An edge strand offers a binder backbone groups to pair with, a helix offers a mixture of nonpolar and charged side chains, and a loose tail offers little fixed shape. This site on a UspA domain protein from Desulfurococcaceae presented all three, so a binder had to satisfy several kinds of chemistry at once. All structures and binding effects were predicted computationally, not measured.

Target sequence: MAYKEAPTYEISFMFRRILVPIDGSENSLKALDLAADLAKHYGSHVTVIFAKPKGYNADFKPLEKARKRIENKGIDAEFKELEFDPAENSTAGKILEEIVNGNYDLVVMGARGRTLSSEITIGSKALSIASNSPVTVIIVR

Starting minibinder, 71 residues: SNLEFKLGDYIVEFISDRYVYIMQGDRMVIYDLEDDDELDIIGKDIGGPANVTPESIKRIKEIVKEWLEAQ

Computed backbone of the complex, before any changes:
Amino acid sequence: MAYKEAPTYEISFMFRRILVPIDGSENSLKALDLAADLAKHYGSHVTVIFAKPKGYNADFKPLEKARKRIENKGIDAEFKELEFDPAENSTAGKILEEIVNGNYDLVVMGARGRTLSSEITIGSKALSIASNSPVTVIIVR
Amino acid sequence: SNLEFKLGDYIVEFISDRYVYIMQGDRMVIYDLEDDDELDIIGKDIGGPANVTPESIKRIKEIVKEWLEAQ
């Protein structure tokens, strides 16, 4: 093994704008932890989103949890709530719209949502986004 | 930090004390050193997950630990 002689020209991913969909679950917050580490490494801007269906009336605050999770990381982050009509769209659909219309070069997301068992490897939302995203997606289990 | 190294046919990039990129040709994986877990990375030019082994992960951890302690 010759790690002292490894080439220094290695192509780093140039991730300048990272999108992190979250829903307040621990799995989504683990994805945010990775995105924060990447942002420190590359100097990236992180956009954290919560896709909120109209009529949603939960007493939890996913974006507040996300903000608290990374508040000490010293990264350049913004937090956005994206409202959609569940009769016309889905959580995955709204996130894909943001990916397509935004100027992101990386998506980092959890494999599972709030209601999925840890026994399920990848939920339908994450699978749909990874299959249809025009930009690179990292799935955090 | 700027630790990048070659181990066999892997090219490894240090991201943080928790995560590394492991590349093997057009295949790659992000490895969580704390949870010992492979994270999927999916993109048009990515040929699939890098083929990591317990032996390669053990060696990567040793190299990263030595690097971190030398900082």

In the starting model, binder strand 5 paired with target V137 and I139, while strands 2 and 3 lay against the target helix bearing L34, D37, L38, H41 and Y42. Each mutant was made from, and compared with, the current lead, meaning the best design up to that point.

Relative to the starting design, F14N/G43L made the predicted interaction weaker. Binder F14 on strand 2 had only grazed target H41, as loop residue G43 had target T136. The mutant could not be placed reliably on the target, so contacts could not explain the loss or assign it to either mutation.

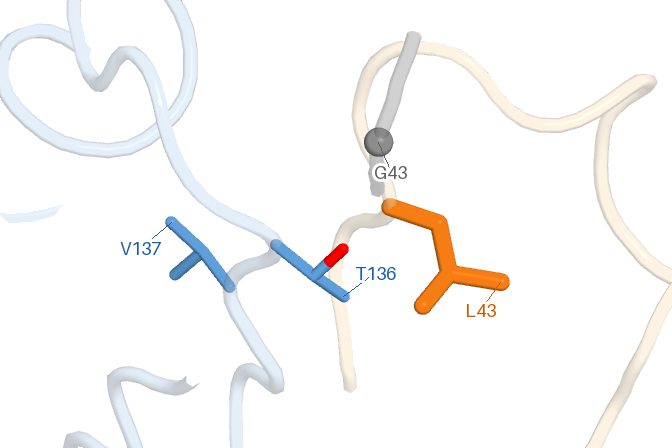
G43L near target T136 and V137, with the mutant laid onto the earlier design's pose (old side chain gray, new one orange, target residues blue). Dashes in these pictures mark polar contacts in a single prediction; only those that persist from model to model count as bonds in the text.

The predicted change in binding for E4R was a large increase, and this mutant became the current lead. On binder strand 1, glutamate had merely brushed target A6 and P7. Arginine packed against target A6 and T8, formed a main-chain hydrogen bond with A6, and hydrogen-bonded to the backbone of T8 and I11. Binder K6 also paired with target K4, and binder D37 gained a salt bridge to target K30, although binder L39 left target I138. The long, donor-rich side chain probably secured the tail through its exposed carbonyls.

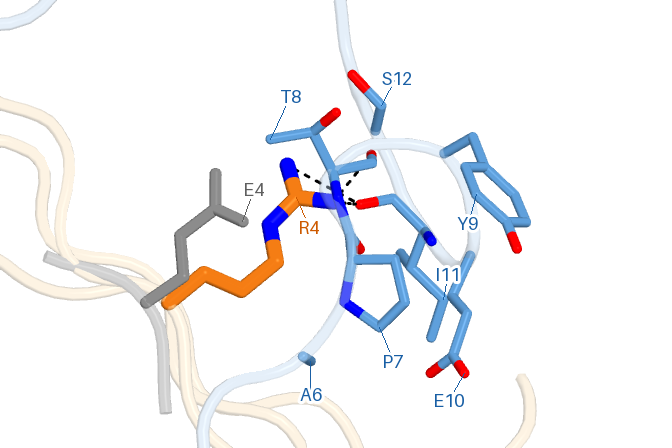
E4R beside the target segment from A6 to S12.

Applied to this binder, V29T/I42V was predicted to be detrimental to binding. Position 29 on strand 4 had no persistent target contact in either form. On strand 5, V42 kept the backbone bond to target V137 and added packing against target A130. Among other shifts, the new salt bridge to target K30 was lost, but the comparison did not separate the two mutations.

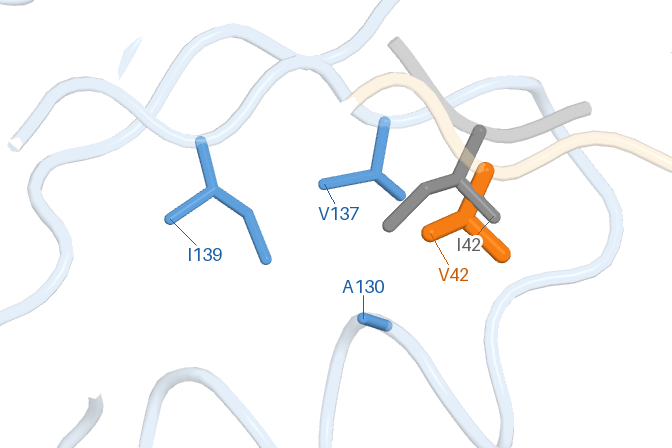
I42V with target A130, V137 and I139.

Compared with the current lead, N2T weakened the modelled interaction. This binder loop position only skimmed target H41 with either side chain. Binder R4 lost its packing against target A6, and binder D37 its bridge to target K30, suggesting an indirect effect.

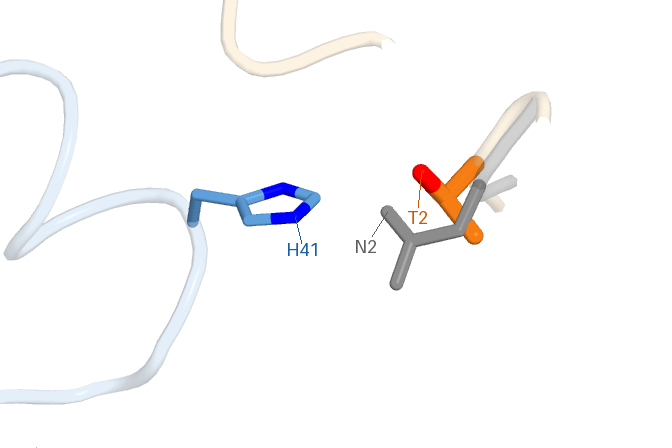
N2T near target H41.

For I15N/L39F, the computed change in binding was a large decrease. Binder I15 on strand 2 had rested against target D37, L38 and H41, whereas asparagine offered only a hydrogen bond to H41. On strand 5, F39 reached target L34 and I138 as well as V140. Lost nonpolar contact with the helix was a plausible cause, although crowding by phenylalanine could not be excluded.

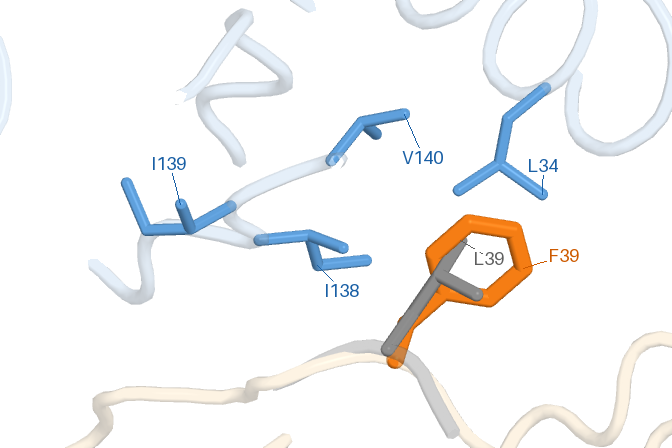
L39F among target L34, I138, I139 and V140.

Introduced into the current lead, E13K/I42M was predicted to be roughly neutral for binding and was not retained. Lysine on binder strand 2 gave up the glutamate's hydrogen bond to target H41. Methionine preserved the backbone bond to target V137 while reaching A130 and I139, and the binder's hold on the tail loosened. These gains and losses may have cancelled.

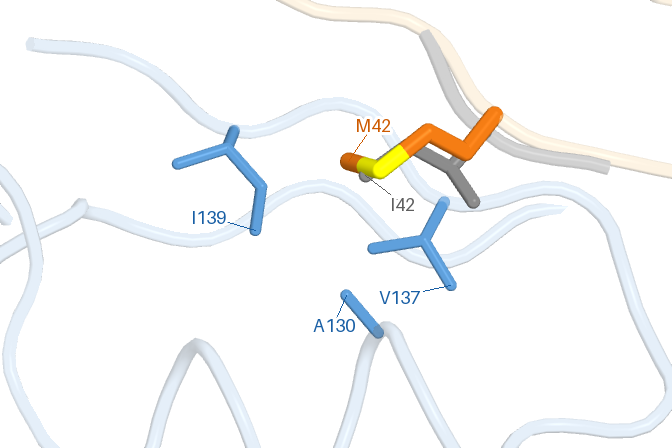
I42M with target A130, V137 and I139.

Relative to the current lead, F14Y/R59Y made the predicted interaction much weaker. R59 on the binder helix had hydrogen-bonded to the backbone of target M1 and leaned on Y3, whereas tyrosine only packed against M1. Binder Y14 gained a backbone hydrogen bond to target H41. Poorer anchoring of the tail may have mattered, but neither mutation was tested alone.

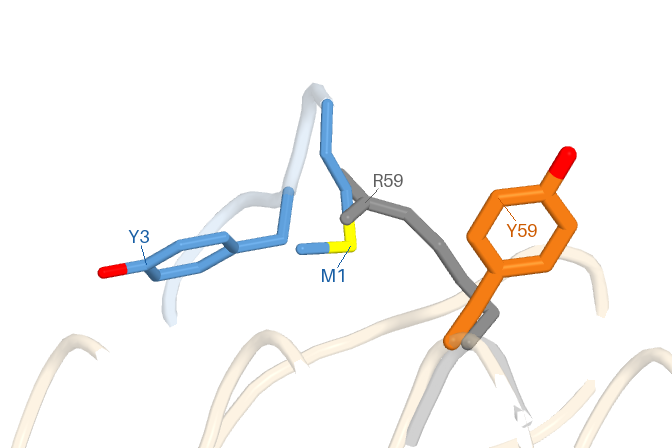
R59Y beside target M1 and Y3.

The modelled effect of L7W was a decrease in binding. On binder strand 1, leucine had contacted target M1, and tryptophan lay against Y3 instead. Contacts shifted farther away too, with binder Y21 losing its hydrogen bond to target Y42 and binder M28 leaving target F13. Accommodating the bulky indole may have disturbed the wider fit.

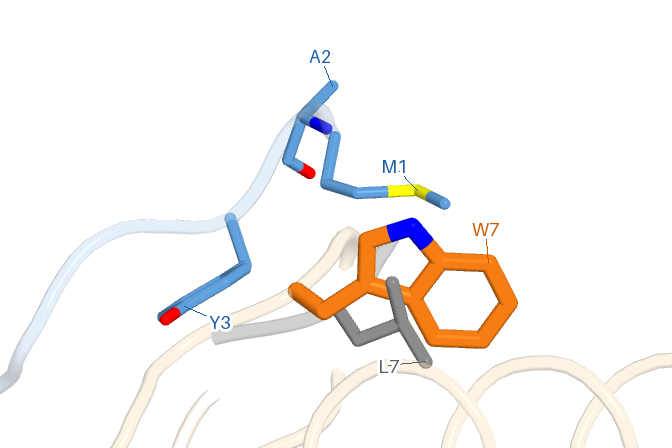
L7W with target M1, A2 and Y3.

Applied to the current lead, R18K/I42E was predicted to be highly detrimental to binding. Binder loop residue R18 had sat near the similarly charged target K30, and I42 had paired with target V137. Lysine kept the positive charge, while glutamate would bring a carboxylate to largely nonpolar surroundings. That could be costly, but the mutant yielded no dependable bound structure in which to check.

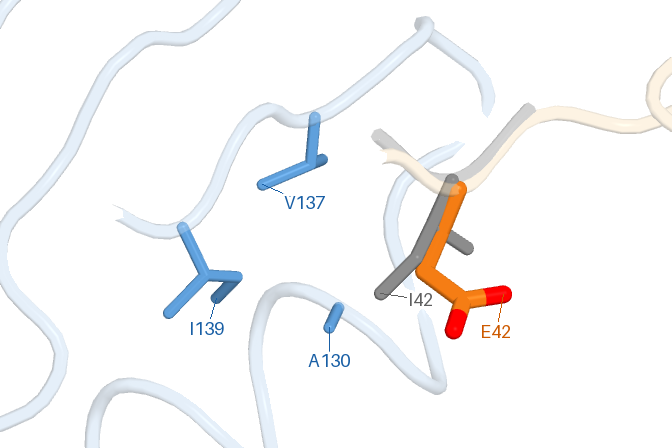
I42E with target A130, V137 and I139.

Against the same lead, Y19M/E55H made the computed interaction far weaker. Binder Y19 on strand 3 had covered target L34 and D37, while E55 on the binder helix made no lasting target contact. This cast suspicion on removal of the aromatic ring, although the mutations came together and the mutant's placement was uncertain.

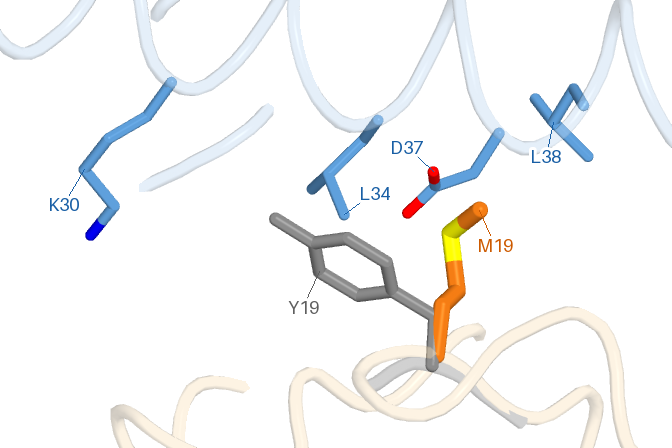
Y19M beside target K30, L34, D37 and L38.

For I46V, the predicted change in binding was essentially none, and the current lead stood. Isoleucine in this binder loop had only grazed target T136, and the shorter valine made no stable contact. Despite some rearrangement elsewhere, the missing methyl group appeared to matter little.

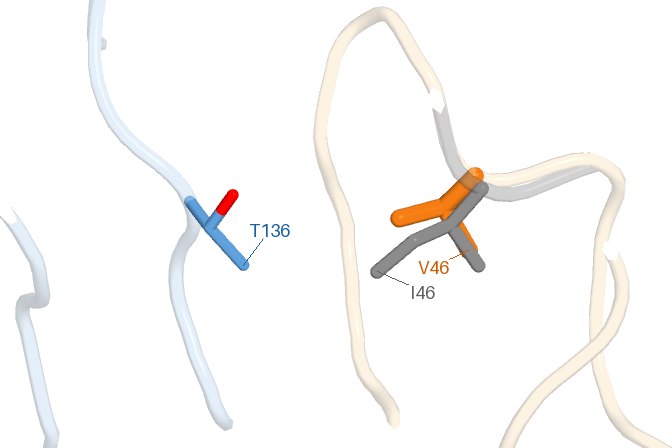
I46V near target T136.

Applied to this binder, Y21L/D40M was predicted to benefit binding, and both mutations joined E4R in the current lead. On strand 3, Y21 had packed against target F13 and hydrogen-bonded to Y42, whereas leucine only brushed target I11 and Y42. On strand 5, M40 retained the backbone bond to target I139 and packed against that residue, giving up the aspartate's salt bridge to target R141. Binder D37 switched from target K30 to R141, and binder E13 and I15 engaged target Y42. Other residues thus seemed to compensate for the lost polar contacts, though neither mutation could be credited alone.

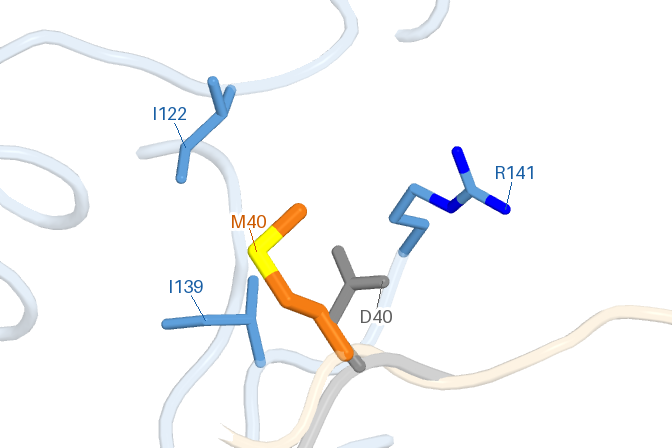
D40M with target I122, I139 and R141.

Relative to the new lead, R18V/I63K weakened the predicted interaction. Valine removed a binder charge from beside target K30, but lysine on the binder helix lost the isoleucine's packing against target Y3. The backbone bonds from binder R4 and K6 to the tail also disappeared. Releasing the tail may have outweighed any relief of repulsion.

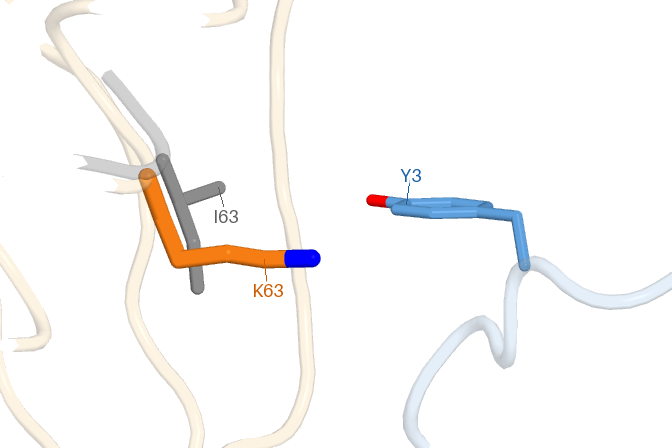
I63K beside target Y3.

The computed change in binding for Y19V was a decrease. Valine still touched target L34 but no longer reached target D37. This single mutation supported the inference that binder position 19 benefited from a broad ring spanning a turn of the helix.

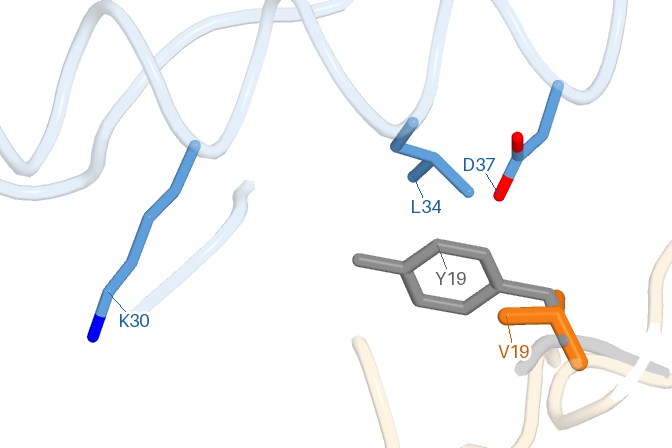
Y19V with target K30, L34 and D37.

In the current lead, L7M/G43L was expected to be strongly detrimental to binding. Binder position 7 now lacked a consistent target contact with either residue. L43 reached target A130, but binder L39 left target V140 and binder R59 left target M1. Both mutants containing G43L had fared worse, hinting that glycine's flexibility or small size suited the end of strand 5, although the mutation was never isolated.

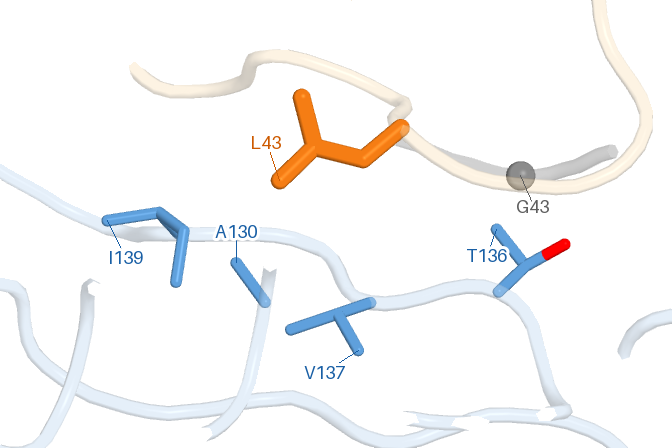
G43L with target A130, T136, V137 and I139.

Compared with the current lead, I42V left the modelled interaction about as strong and was not carried forward. Both residues made the backbone bond to target V137, which requires no particular side chain. In hindsight, V29T was the likelier cause of the earlier V29T/I42V loss, though the background had since changed.

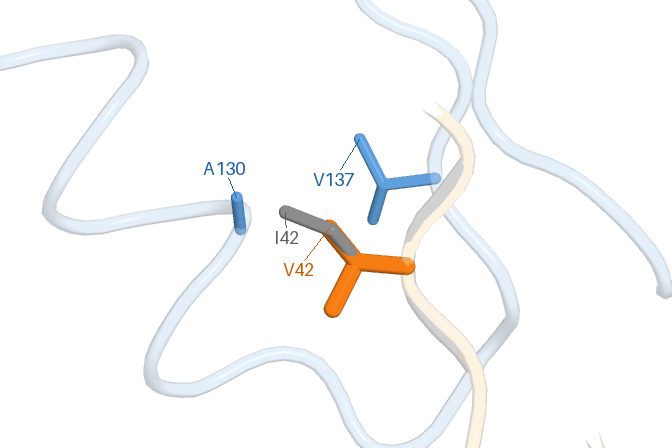
I42V beside target A130 and V137.

For D37E/L39I, the predicted change in binding was an increase, and this mutant became the current lead. On binder strand 5, E37 lay loosely near target K30 and R141, without the aspartate's salt bridge to R141. I39 kept the contact with target V140 and exchanged target I138 for L34. A β-branched residue may have suited both the strand and the space between target helix and sheet, but the two contributions were not resolved.

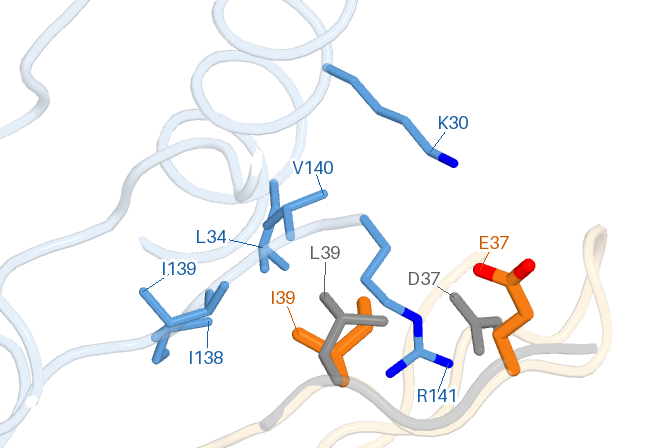
L39I and D37E with target K30, L34, I138, V140 and R141.

Applied to this lead, I15H/Y19M was predicted to be severely detrimental to binding. Histidine retained contact with target L38 and H41 but lost target D37 and Y42, while methionine scarcely reached target L34. Binder S16 also lost its hydrogen bond to target D37. Reduced coverage of the helix was the likely cause, consistent with the other mutants at both positions.

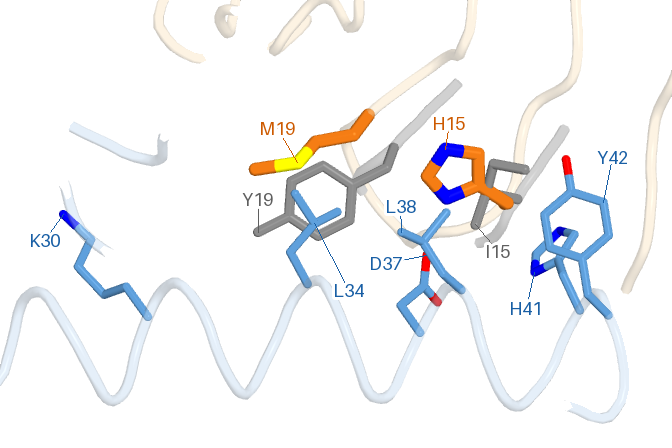
I15H and Y19M against target L34, D37, L38, H41 and Y42.

The best design overall carried E4R/Y21L/D37E/L39I/D40M. It was predicted to bind far better than the starting design, with a confidently modelled interface.

Final sequence: SNLRFKLGDYIVEFISDRYVLIMQGDRMVIYDLEDDEEIMIIGKDIGGPANVTPESIKRIKEIVKEWLEAQ

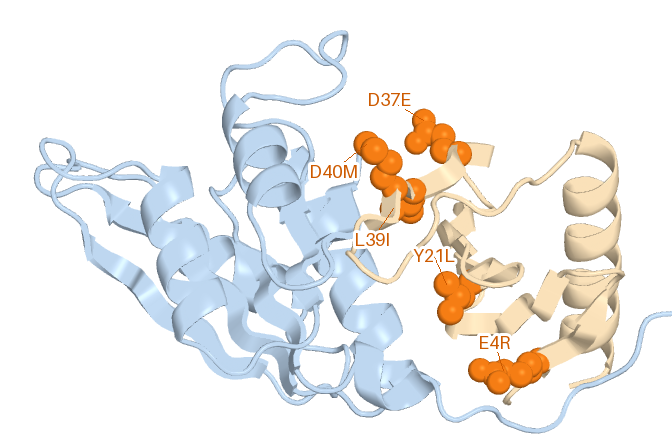
The whole final complex, with the target pale blue, the binder pale orange and side chains that differ from the start as orange spheres.

Taken together, the predictions favored a binder that held tail, helix and edge strand at once. At the tail, the clearest preference was for arginine at binder position 4, accompanied by backbone pairing from K6 and packing from F5, R59 and I63. Across the helix, the favored binder had nonpolar isoleucine at 15 and aromatic tyrosine at 19, with E13 and S16 supplying hydrogen bonds. Along the edge strand, binder positions 40 and 42 paired through their backbones, and 42 accepted isoleucine or valine. Hydrophobic M40 and I39 were favored in combination with L21 and E37, respectively, even though each pair gave up a salt bridge.

The predictions argued against shrinking binder Y19, placing tryptophan at 7 or placing threonine at 2. Less certainly, because the evidence came from double mutants, they also disfavored polar residues at 15, charge at 42 or 63, tyrosine at 59 and leucine in place of G43.